Student: The target is the XisI protein from Bacteroidota: MEKIKQYQQIIASTLKEYATSNVPGMEDEVLLDFENNHFQLVTVGWNDGKYLFLPLFHLDIKPDGKIWLMVNNTDVRIAEVLVTKGVPRMDIVLGFQPQAIREYSDYAAA

The starting binder is a nanobody: QVQLQESGGGLVQAGGSLRLSCAASGNLSSIIMMGWYRQAPGKEREFVAAIILEDFTVYADSVKGRFTISRDNAKNTVYLQMNSLKPEDTAVYYCASMLGRYWGQGTQVTVSS

Folding the sequences together gives this model.
Amino acid sequence: MEKIKQYQQIIASTLKEYATSNVPGMEDEVLLDFENNHFQLVTVGWNDGKYLFLPLFHLDIKPDGKIWLMVNNTDVRIAEVLVTKGVPRMDIVLGFQPQAIREYSDYAAA
Amino acid sequence: QVQLQESGGGLVQAGGSLRLSCAASGNLSSIIMMGWYRQAPGKEREFVAAIILEDFTVYADSVKGRFTISRDNAKNTVYLQMNSLKPEDTAVYYCASMLGRYWGQGTQVTVSS
Repeated sequence: MEKIKQYQQIIASTLKEYATSNVPGMEDEVLLDFENNHFQLVTVGWNDGKYLFLPLFHLDIKPDGKIWLMVNNTDVRIAEVLVTKGVPRMDIVLGFQPQAIREYSDYAAA
Repeated sequence: QVQLQESGGGLVQAGGSLRLSCAASGNLSSIIMMGWYRQAPGKEREFVAAIILEDFTVYADSVKGRFTISRDNAKNTVYLQMNSLKPEDTAVYYCASMLGRYWGQGTQVTVSS
């Protein structure tokens, strides 16, 4: 339980770090659901009559305390960022990959 | 780690054209948000253009209609086609990931009157 709260804070601070809103017309929004352990950074907005809604990161903390990286649509190696902030590699799952592929990564398979 | 290297700058007369290239050392297809910035002497770095996903493009008002950003993931390259160049476009042009984590070293564009 203390581990889950620690991971919530690490994830929240990490997503806020990447919410730069540096593209005109686009807003980077940090969505934090501490009750259900869903965390997202999204870029959303209008430019020249075109609309974009694009999740940049989506992370879940599962009941066993592991962090599942469900979306990474960026050039940031966010799993390694979490490791540098104190999350053990075996508490991170690359959830956007099929389980067979996760067996070959440096992170947990499940 | 992605490394970015700009090329294609140079000296051109007003009204001319240049095509800048940004070569990535990593897998560009995993980088959804790419952009170009520029910095003129004595001025702050300013946004020029961005491409998000394959074809969601954003331009600064000062270049809209004259510049076109595009990407070719098979060649790991982002392009900036610059047409109808003006002396005020003179600057060092930088390619960057739009989360700001990777920047190129810059390429000089000089537009003579």

Where do they meet?

Tutor: The site includes a target loop bearing Asn22, Val23 and Pro24, strands bearing Asp28, Leu52, Leu54 and Leu56, and another loop around Asp75. All three binder CDRs and some framework residues take part. Every structure and binding change here is a computed prediction rather than a measurement. Numbering is sequential along each chain, with no antibody scheme.

Student: The first round swaps binder Leu53→Glu and Val58→Asn. Leu53 touches target Leu54, and Val58 touches target Val23, Pro24 and Asn47. Any binding benefit?

Tutor: None. It's a large predicted liability, so the starting design remains the reference, our best so far. No reliable bound arrangement emerges, but making two hydrophobic contacts polar may be the cost.

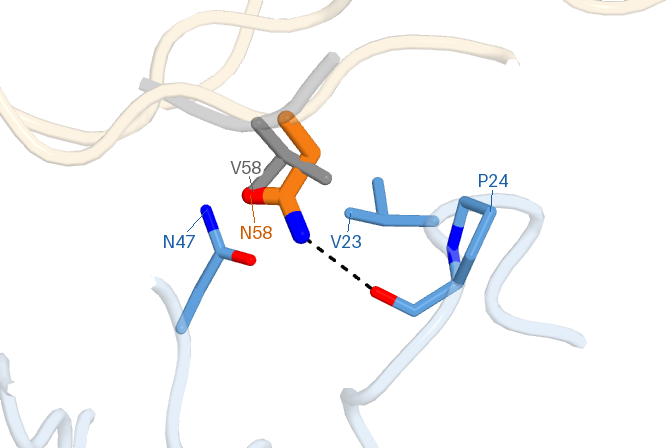
Val58→Asn beside target Val23, Pro24 and Asn47, with the old side chain gray, the new one orange and target residues blue. Here and below, any dashes link polar atoms that lie close in one sampled model; only those that persist from model to model count as bonds in the text.

Student: Next come Val58→Tyr, at that same spot, and Leu99→Trp, in CDR3, where leucine rests against target Leu56 and Thr74. Which binds more tightly, variant or reference?

Tutor: The reference, by a wide predicted margin. The variant cannot be placed with confidence. Perhaps the rings are too bulky for these positions.

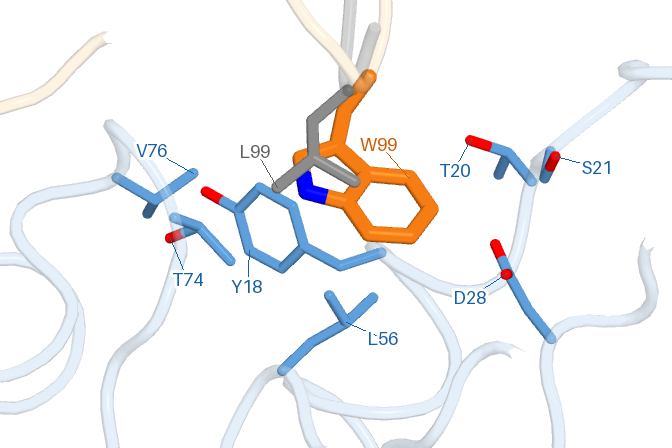
Leu99→Trp among target Tyr18, Asp28, Leu56 and Thr74.

Student: In CDR1, Met33 only grazes target Val23 and Leu56, while Gly100 in CDR3 has no steady partner. What do Met33→Arg and Gly100→Asn do to affinity?

Tutor: They raise predicted affinity, and this becomes the reference. Arg33 forms a salt bridge with target Asp28, hydrogen-bonds to target Asn22 and Thr43, and lies against Val23. Asn100 bonds to the backbone of target Asp75 and touches Val76, though binder Tyr102 leaves Asp75. Both swaps seem to supply polar partners the old residues could not, so neither gets sole credit.

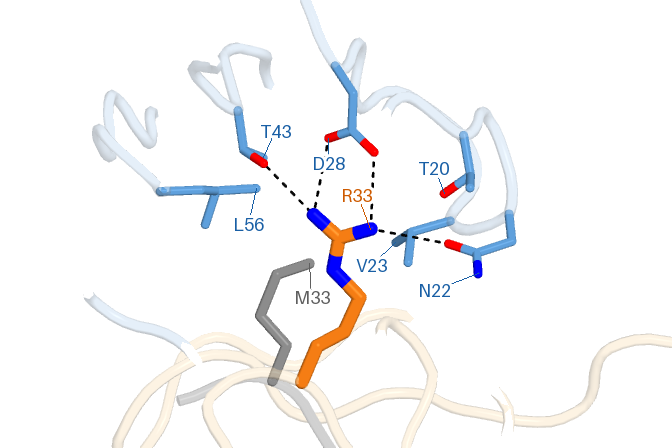
Met33→Arg with target Asn22, Val23, Asp28 and Thr43.

Student: Evaluate Ala50→Gly with Leu99→Phe against that reference. Ala50, in CDR2, touches target Val23, and Leu99 still meets target Leu56 and Thr74.

Tutor: The variant probably underperforms badly. Phe99 reaches more of the target, including Tyr18, Leu41 and Phe57, but Gly50 loses its contact. Hydrogen bonds from binder Arg33 to target Asn22 and binder Ser97 to target Asp75 also go. The ring may win its contacts by displacing its neighbors.

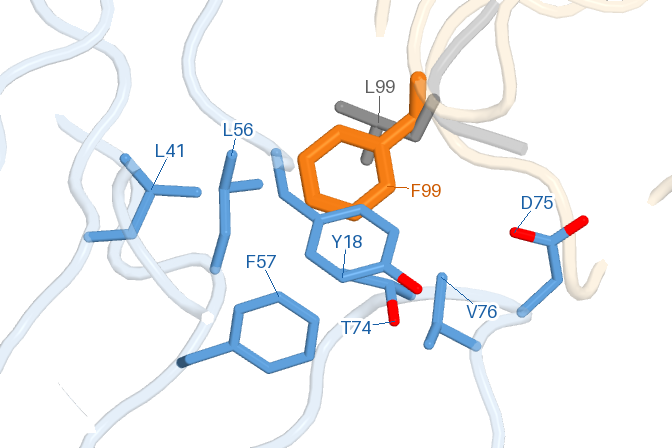
Leu99→Phe among target Tyr18, Leu41, Leu56 and Phe57.

Student: Binder Ser97 and Asn100 both hydrogen-bond to target Asp75. Any benefit from Ser97→Val and Asn100→Asp?

Tutor: None; predicted binding is weaker. Val97 hardly reaches Asp75, and Asp100 bonds to target Asn22 instead. Binder Asn27 and Ser29 gain contacts, but Arg33 loses its bonds to target Asn22 and Thr43. Valine lacks serine's hydroxyl, and aspartate may be repelled by Asp75, either of which could shift the binder.

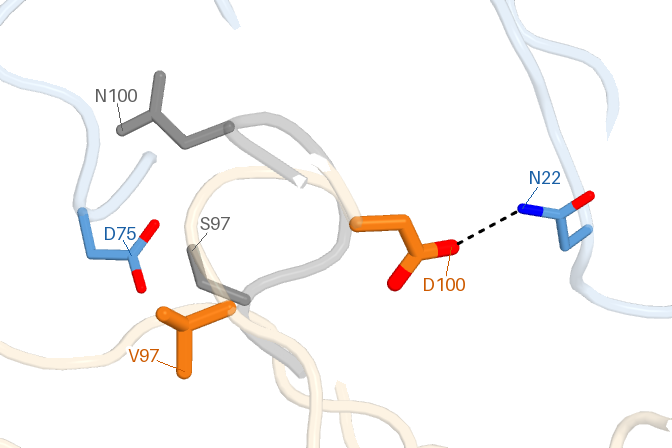
Ser97→Val and Asn100→Asp near target Asn22 and Asp75, with the old binder laid onto the new pose.

Student: Now Leu53→Glu, by target Leu54, joins Met98→Trp. Met98, in CDR3, lies against target Asn22 and Val23, its backbone bonded to Asn22. Which design binds more tightly?

Tutor: The reference is predicted to, by far. Glu53 still touches Leu54, but Trp98 settles among target Tyr18, Leu41, Leu56 and Val76, and binder Leu99 loses its packing. The tryptophan appears to take over the leucine's place.

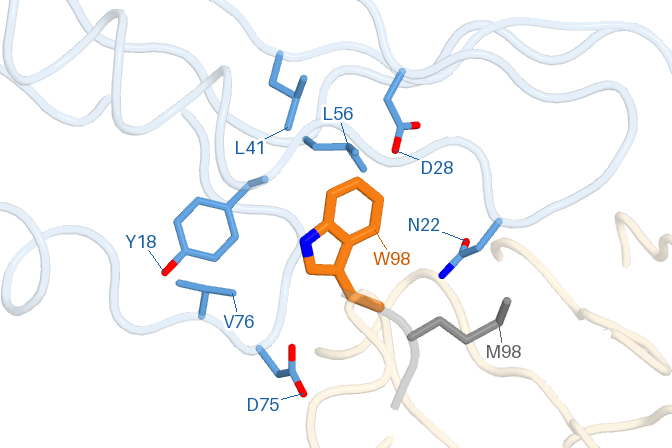
Met98→Trp with target Tyr18, Asn22, Leu41, Leu56 and Val76.

Student: What do Val58→Trp and Asn100→Tyr do to affinity? The valine meets target Val23, Pro24 and Asn47, and the asparagine meets target Asp75 and Val76.

Tutor: They sharply reduce predicted affinity. There is no trustworthy pose to read contacts from, so crowding by the two rings is only a guess.

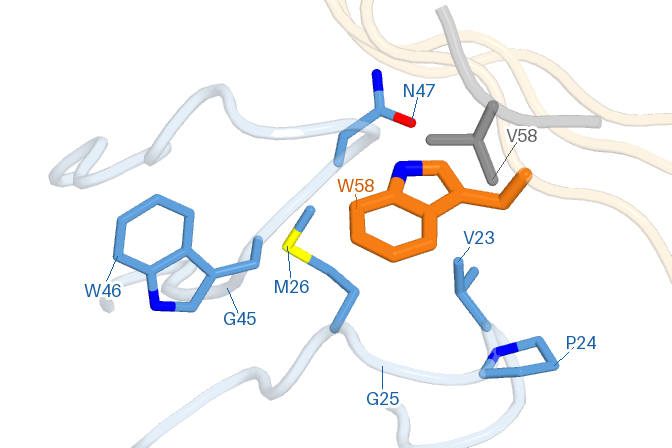
Val58→Trp beside target Val23, Pro24, Trp46 and Asn47.

Student: How do Ala50→Met and Asn100→Phe fare? Ala50 sits against target Val23, and Asn100 holds the backbone of target Asp75.

Tutor: They probably fall far short of the reference. Met50 keeps the Val23 contact, but Phe100 only brushes Asp75, and binder Met98 stops packing against target Asn22 and Val23. Phenylalanine cannot replace asparagine's hydrogen bond, and the longer Met50 may crowd Met98.

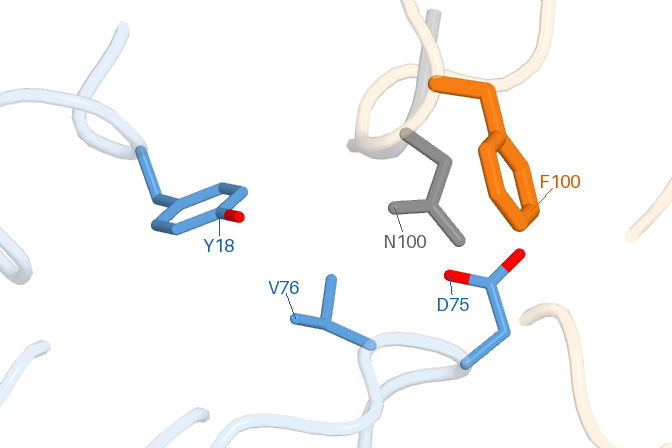
Asn100→Phe near target Tyr18, Asp75 and Val76.

Student: Binder Val58 and Met98 both touch the target loop around Val23. Any benefit from Val58→Asn with Met98→Phe?

Tutor: None. The predicted loss is large. Asn58 gains hydrogen bonds to target Asn47 and the Pro24 backbone, but Phe98 moves onto target Leu56, Thr74 and Val76, while binder Leu99 loses its hold. As with tryptophan, a ring at 98 seems to compete with its neighbor.

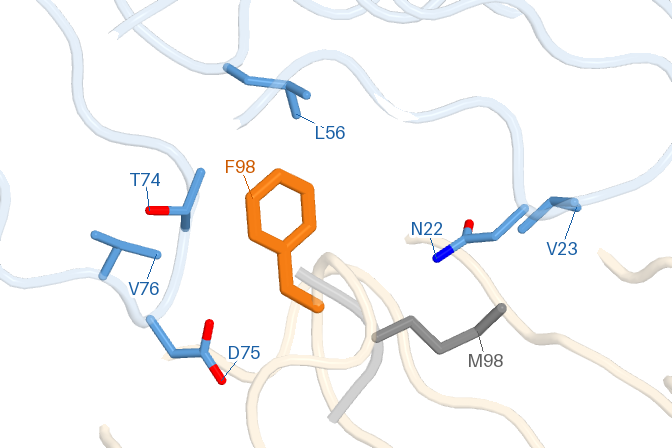
Met98→Phe with target Asn22, Val23, Leu56 and Thr74.

Student: This round changes CDR1 with Ser30→Arg and Ile32→Asn. Ser30 shares a backbone hydrogen bond with target Asp75, and Ile32 touches target Leu54 and Asn73. Which design binds more tightly?

Tutor: The variant is predicted to, and it becomes the reference. Asn32 stays against Asn73 and adds a hydrogen bond to its backbone, while Arg30 keeps the backbone bond to Asp75. An amide plausibly suits this polar loop better than isoleucine does, though the swaps aren't tested separately.

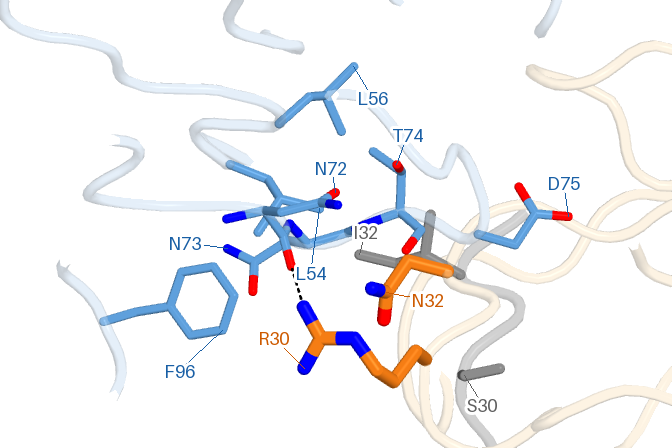
Ser30→Arg and Ile32→Asn beside target Leu54, Asn73, Thr74 and Asp75.

Student: In CDR2, Phe56 nestles among target Met26, Asn47, Lys50 and Leu52. In CDR3, Arg101 skims target Glu17 and Thr20. What do Phe56→Tyr and Arg101→Tyr do to affinity?

Tutor: They are expected to reduce it greatly. Tyr56 keeps its neighbors and adds bonds to the target backbone at Asn47 and Lys50, while Tyr101 grazes target Tyr18. Binder Ile52 and Met98 lose target Val23, but the contacts don't readily explain so large a drop.

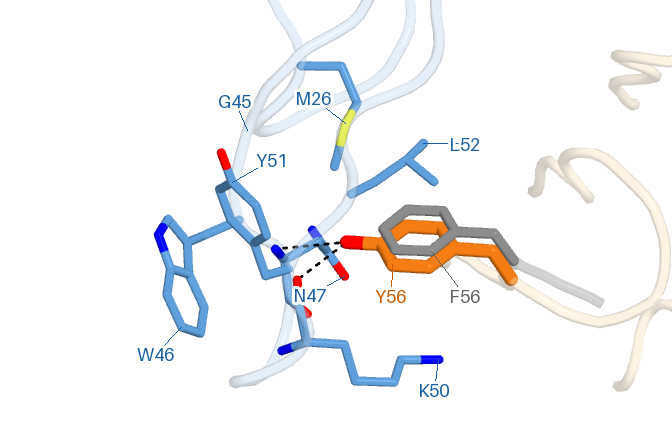
Phe56→Tyr among target Met26, Asn47, Lys50 and Leu52.

Student: Evaluate Met98→Asn with Leu99→Asn. Between them, the old residues cover target Asn22, Val23, Leu56 and Thr74.

Tutor: That probably performs far below the reference. Asn98 scarcely meets target Asp75, Asn99 bonds to target Tyr18 and Thr20, and binder Arg30 and Arg33 both lose contacts. Short polar side chains likely cover the hydrophobic patch poorly.

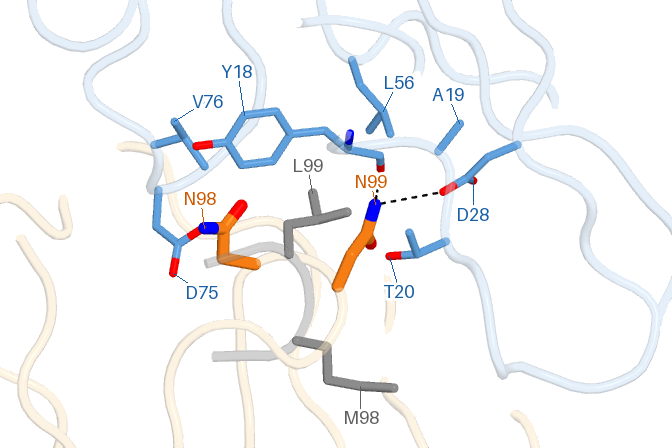
Met98→Asn and Leu99→Asn with target Tyr18, Thr20, Leu56 and Asp75.

Student: Any benefit from Ser29→His and Arg30→Ser? Binder Ser29 has no lasting contact, and Arg30 has its backbone bond to target Asp75.

Tutor: None; the pair is a major predicted liability. Both new residues only brush the target near Thr74. The backbone bond disappears, and binder Ile31 and Arg33 lose contacts. Serine at 30 makes that bond in an earlier reference, so His29 may be disturbing the loop, though that isn't isolated.

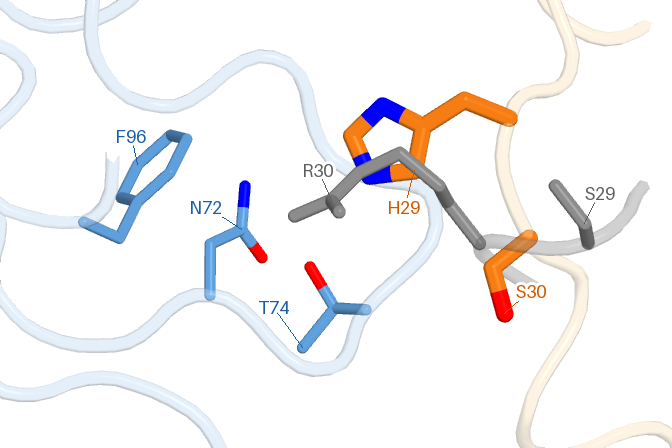
Ser29→His and Arg30→Ser near target Asn72, Thr74 and Phe96.

Student: Take Asn32→Asp and Leu99→Tyr. Asn32 bonds to the backbone of target Asn73, and Leu99 contacts target Leu56 and Thr74. Does variant or reference bind more tightly?

Tutor: The reference, with a large predicted lead. Asp32 bonds to the Thr74 backbone instead, and Tyr99 bonds to target Asp28, while binder Arg30 and Arg33 lose their bonds to target Asp75 and Asn22, respectively. The tyrosine may intrude on the space around Arg33.

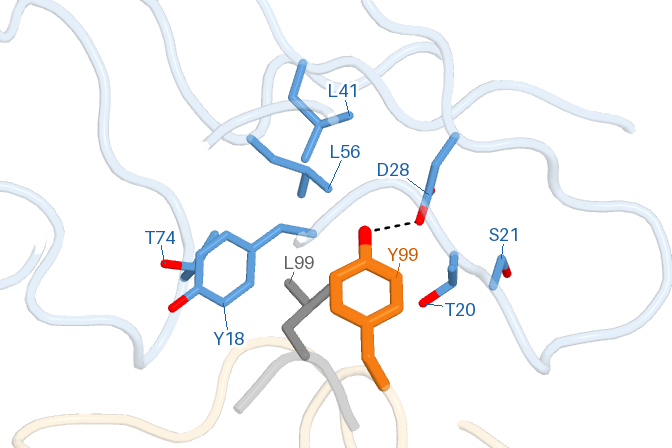
Leu99→Tyr among target Tyr18, Thr20, Asp28 and Leu56.

Student: What do Leu53→Asp and Val58→Gln do to affinity? Leu53 leans on target Leu54, and Val58 on target Val23, Pro24 and Asn47.

Tutor: They lower predicted affinity steeply. Asp53 loses steady contact, although Gln58 bonds to the Pro24 backbone and binder Asp55 gains a salt bridge with target Lys50. The polar gains apparently fail to repay the lost hydrophobic packing.

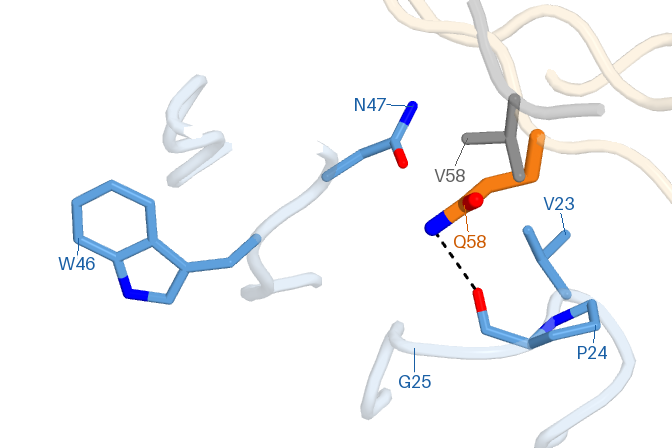
Val58→Gln beside target Val23, Pro24 and Asn47.

Student: How do Arg30→Leu and Met98→Asn compare with the reference? The old residues bond through their backbones to target Asp75 and Asn22, respectively.

Tutor: They probably do much worse. Leu30 loses its bond, Asn98 turns to target Asp75 and Val76, and binder Asn100 bonds to target Asn22 while Arg33 lets go of it. CDR3 seems to rearrange, as it does with the other replacements for Met98.

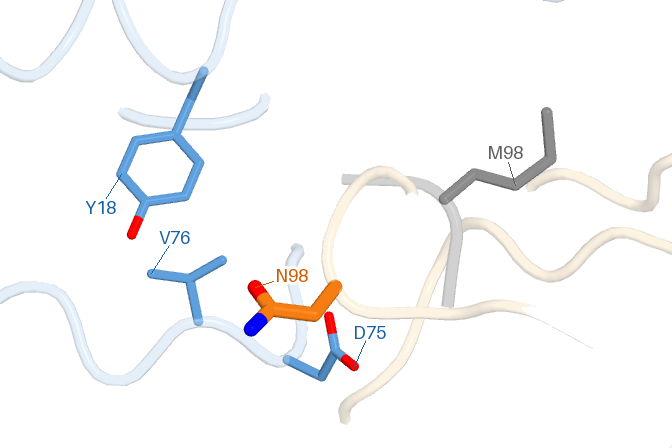
Met98→Asn near target Tyr18, Asp75 and Val76, with the old binder laid onto the new pose.

Student: Which design is best overall?

Tutor: The one carrying Ser30→Arg, Ile32→Asn, Met33→Arg and Gly100→Asn. It is predicted to bind far better than the start, with moderate confidence in the modelled interface. Its sequence is: QVQLQESGGGLVQAGGSLRLSCAASGNLSRINRMGWYRQAPGKEREFVAAIILEDFTVYADSVKGRFTISRDNAKNTVYLQMNSLKPEDTAVYYCASMLNRYWGQGTQVTVSS

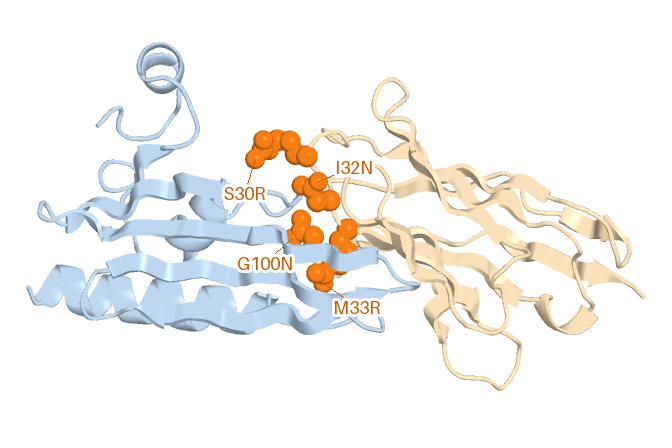
The whole final complex, with the target pale blue, the binder pale orange and side chains that differ from the start as orange spheres.

Student: So what does this target want from a binder?

Tutor: The predictions favor well-placed polar groups around intact hydrophobic packing. Binder Arg33 offers a long, positive side chain to target Asp28, Asn22 and Thr43. Neutral amides at binder 32 and 100 reach the target backbone at Asn73 and Asp75, and binder Ser97 and the backbone at 30 also hold Asp75.

For packing, they favor binder Ala50, Val58 and Met98 around target Val23, binder Leu53 on target Leu54, binder Phe56 by target Met26 and Leu52, and binder Leu99 on target Leu56.

They disfavor aromatic rings at binder 58, 98, 99 and 100, acids at 32, 53 and 100, and amides at 58, 98 and 99. Because every round pairs two swaps, these preferences are inferences. Above all, the predictions favor adding contacts while preserving those around target Asn22 and Val23, since extra hydrogen bonds alone do not ensure a better design.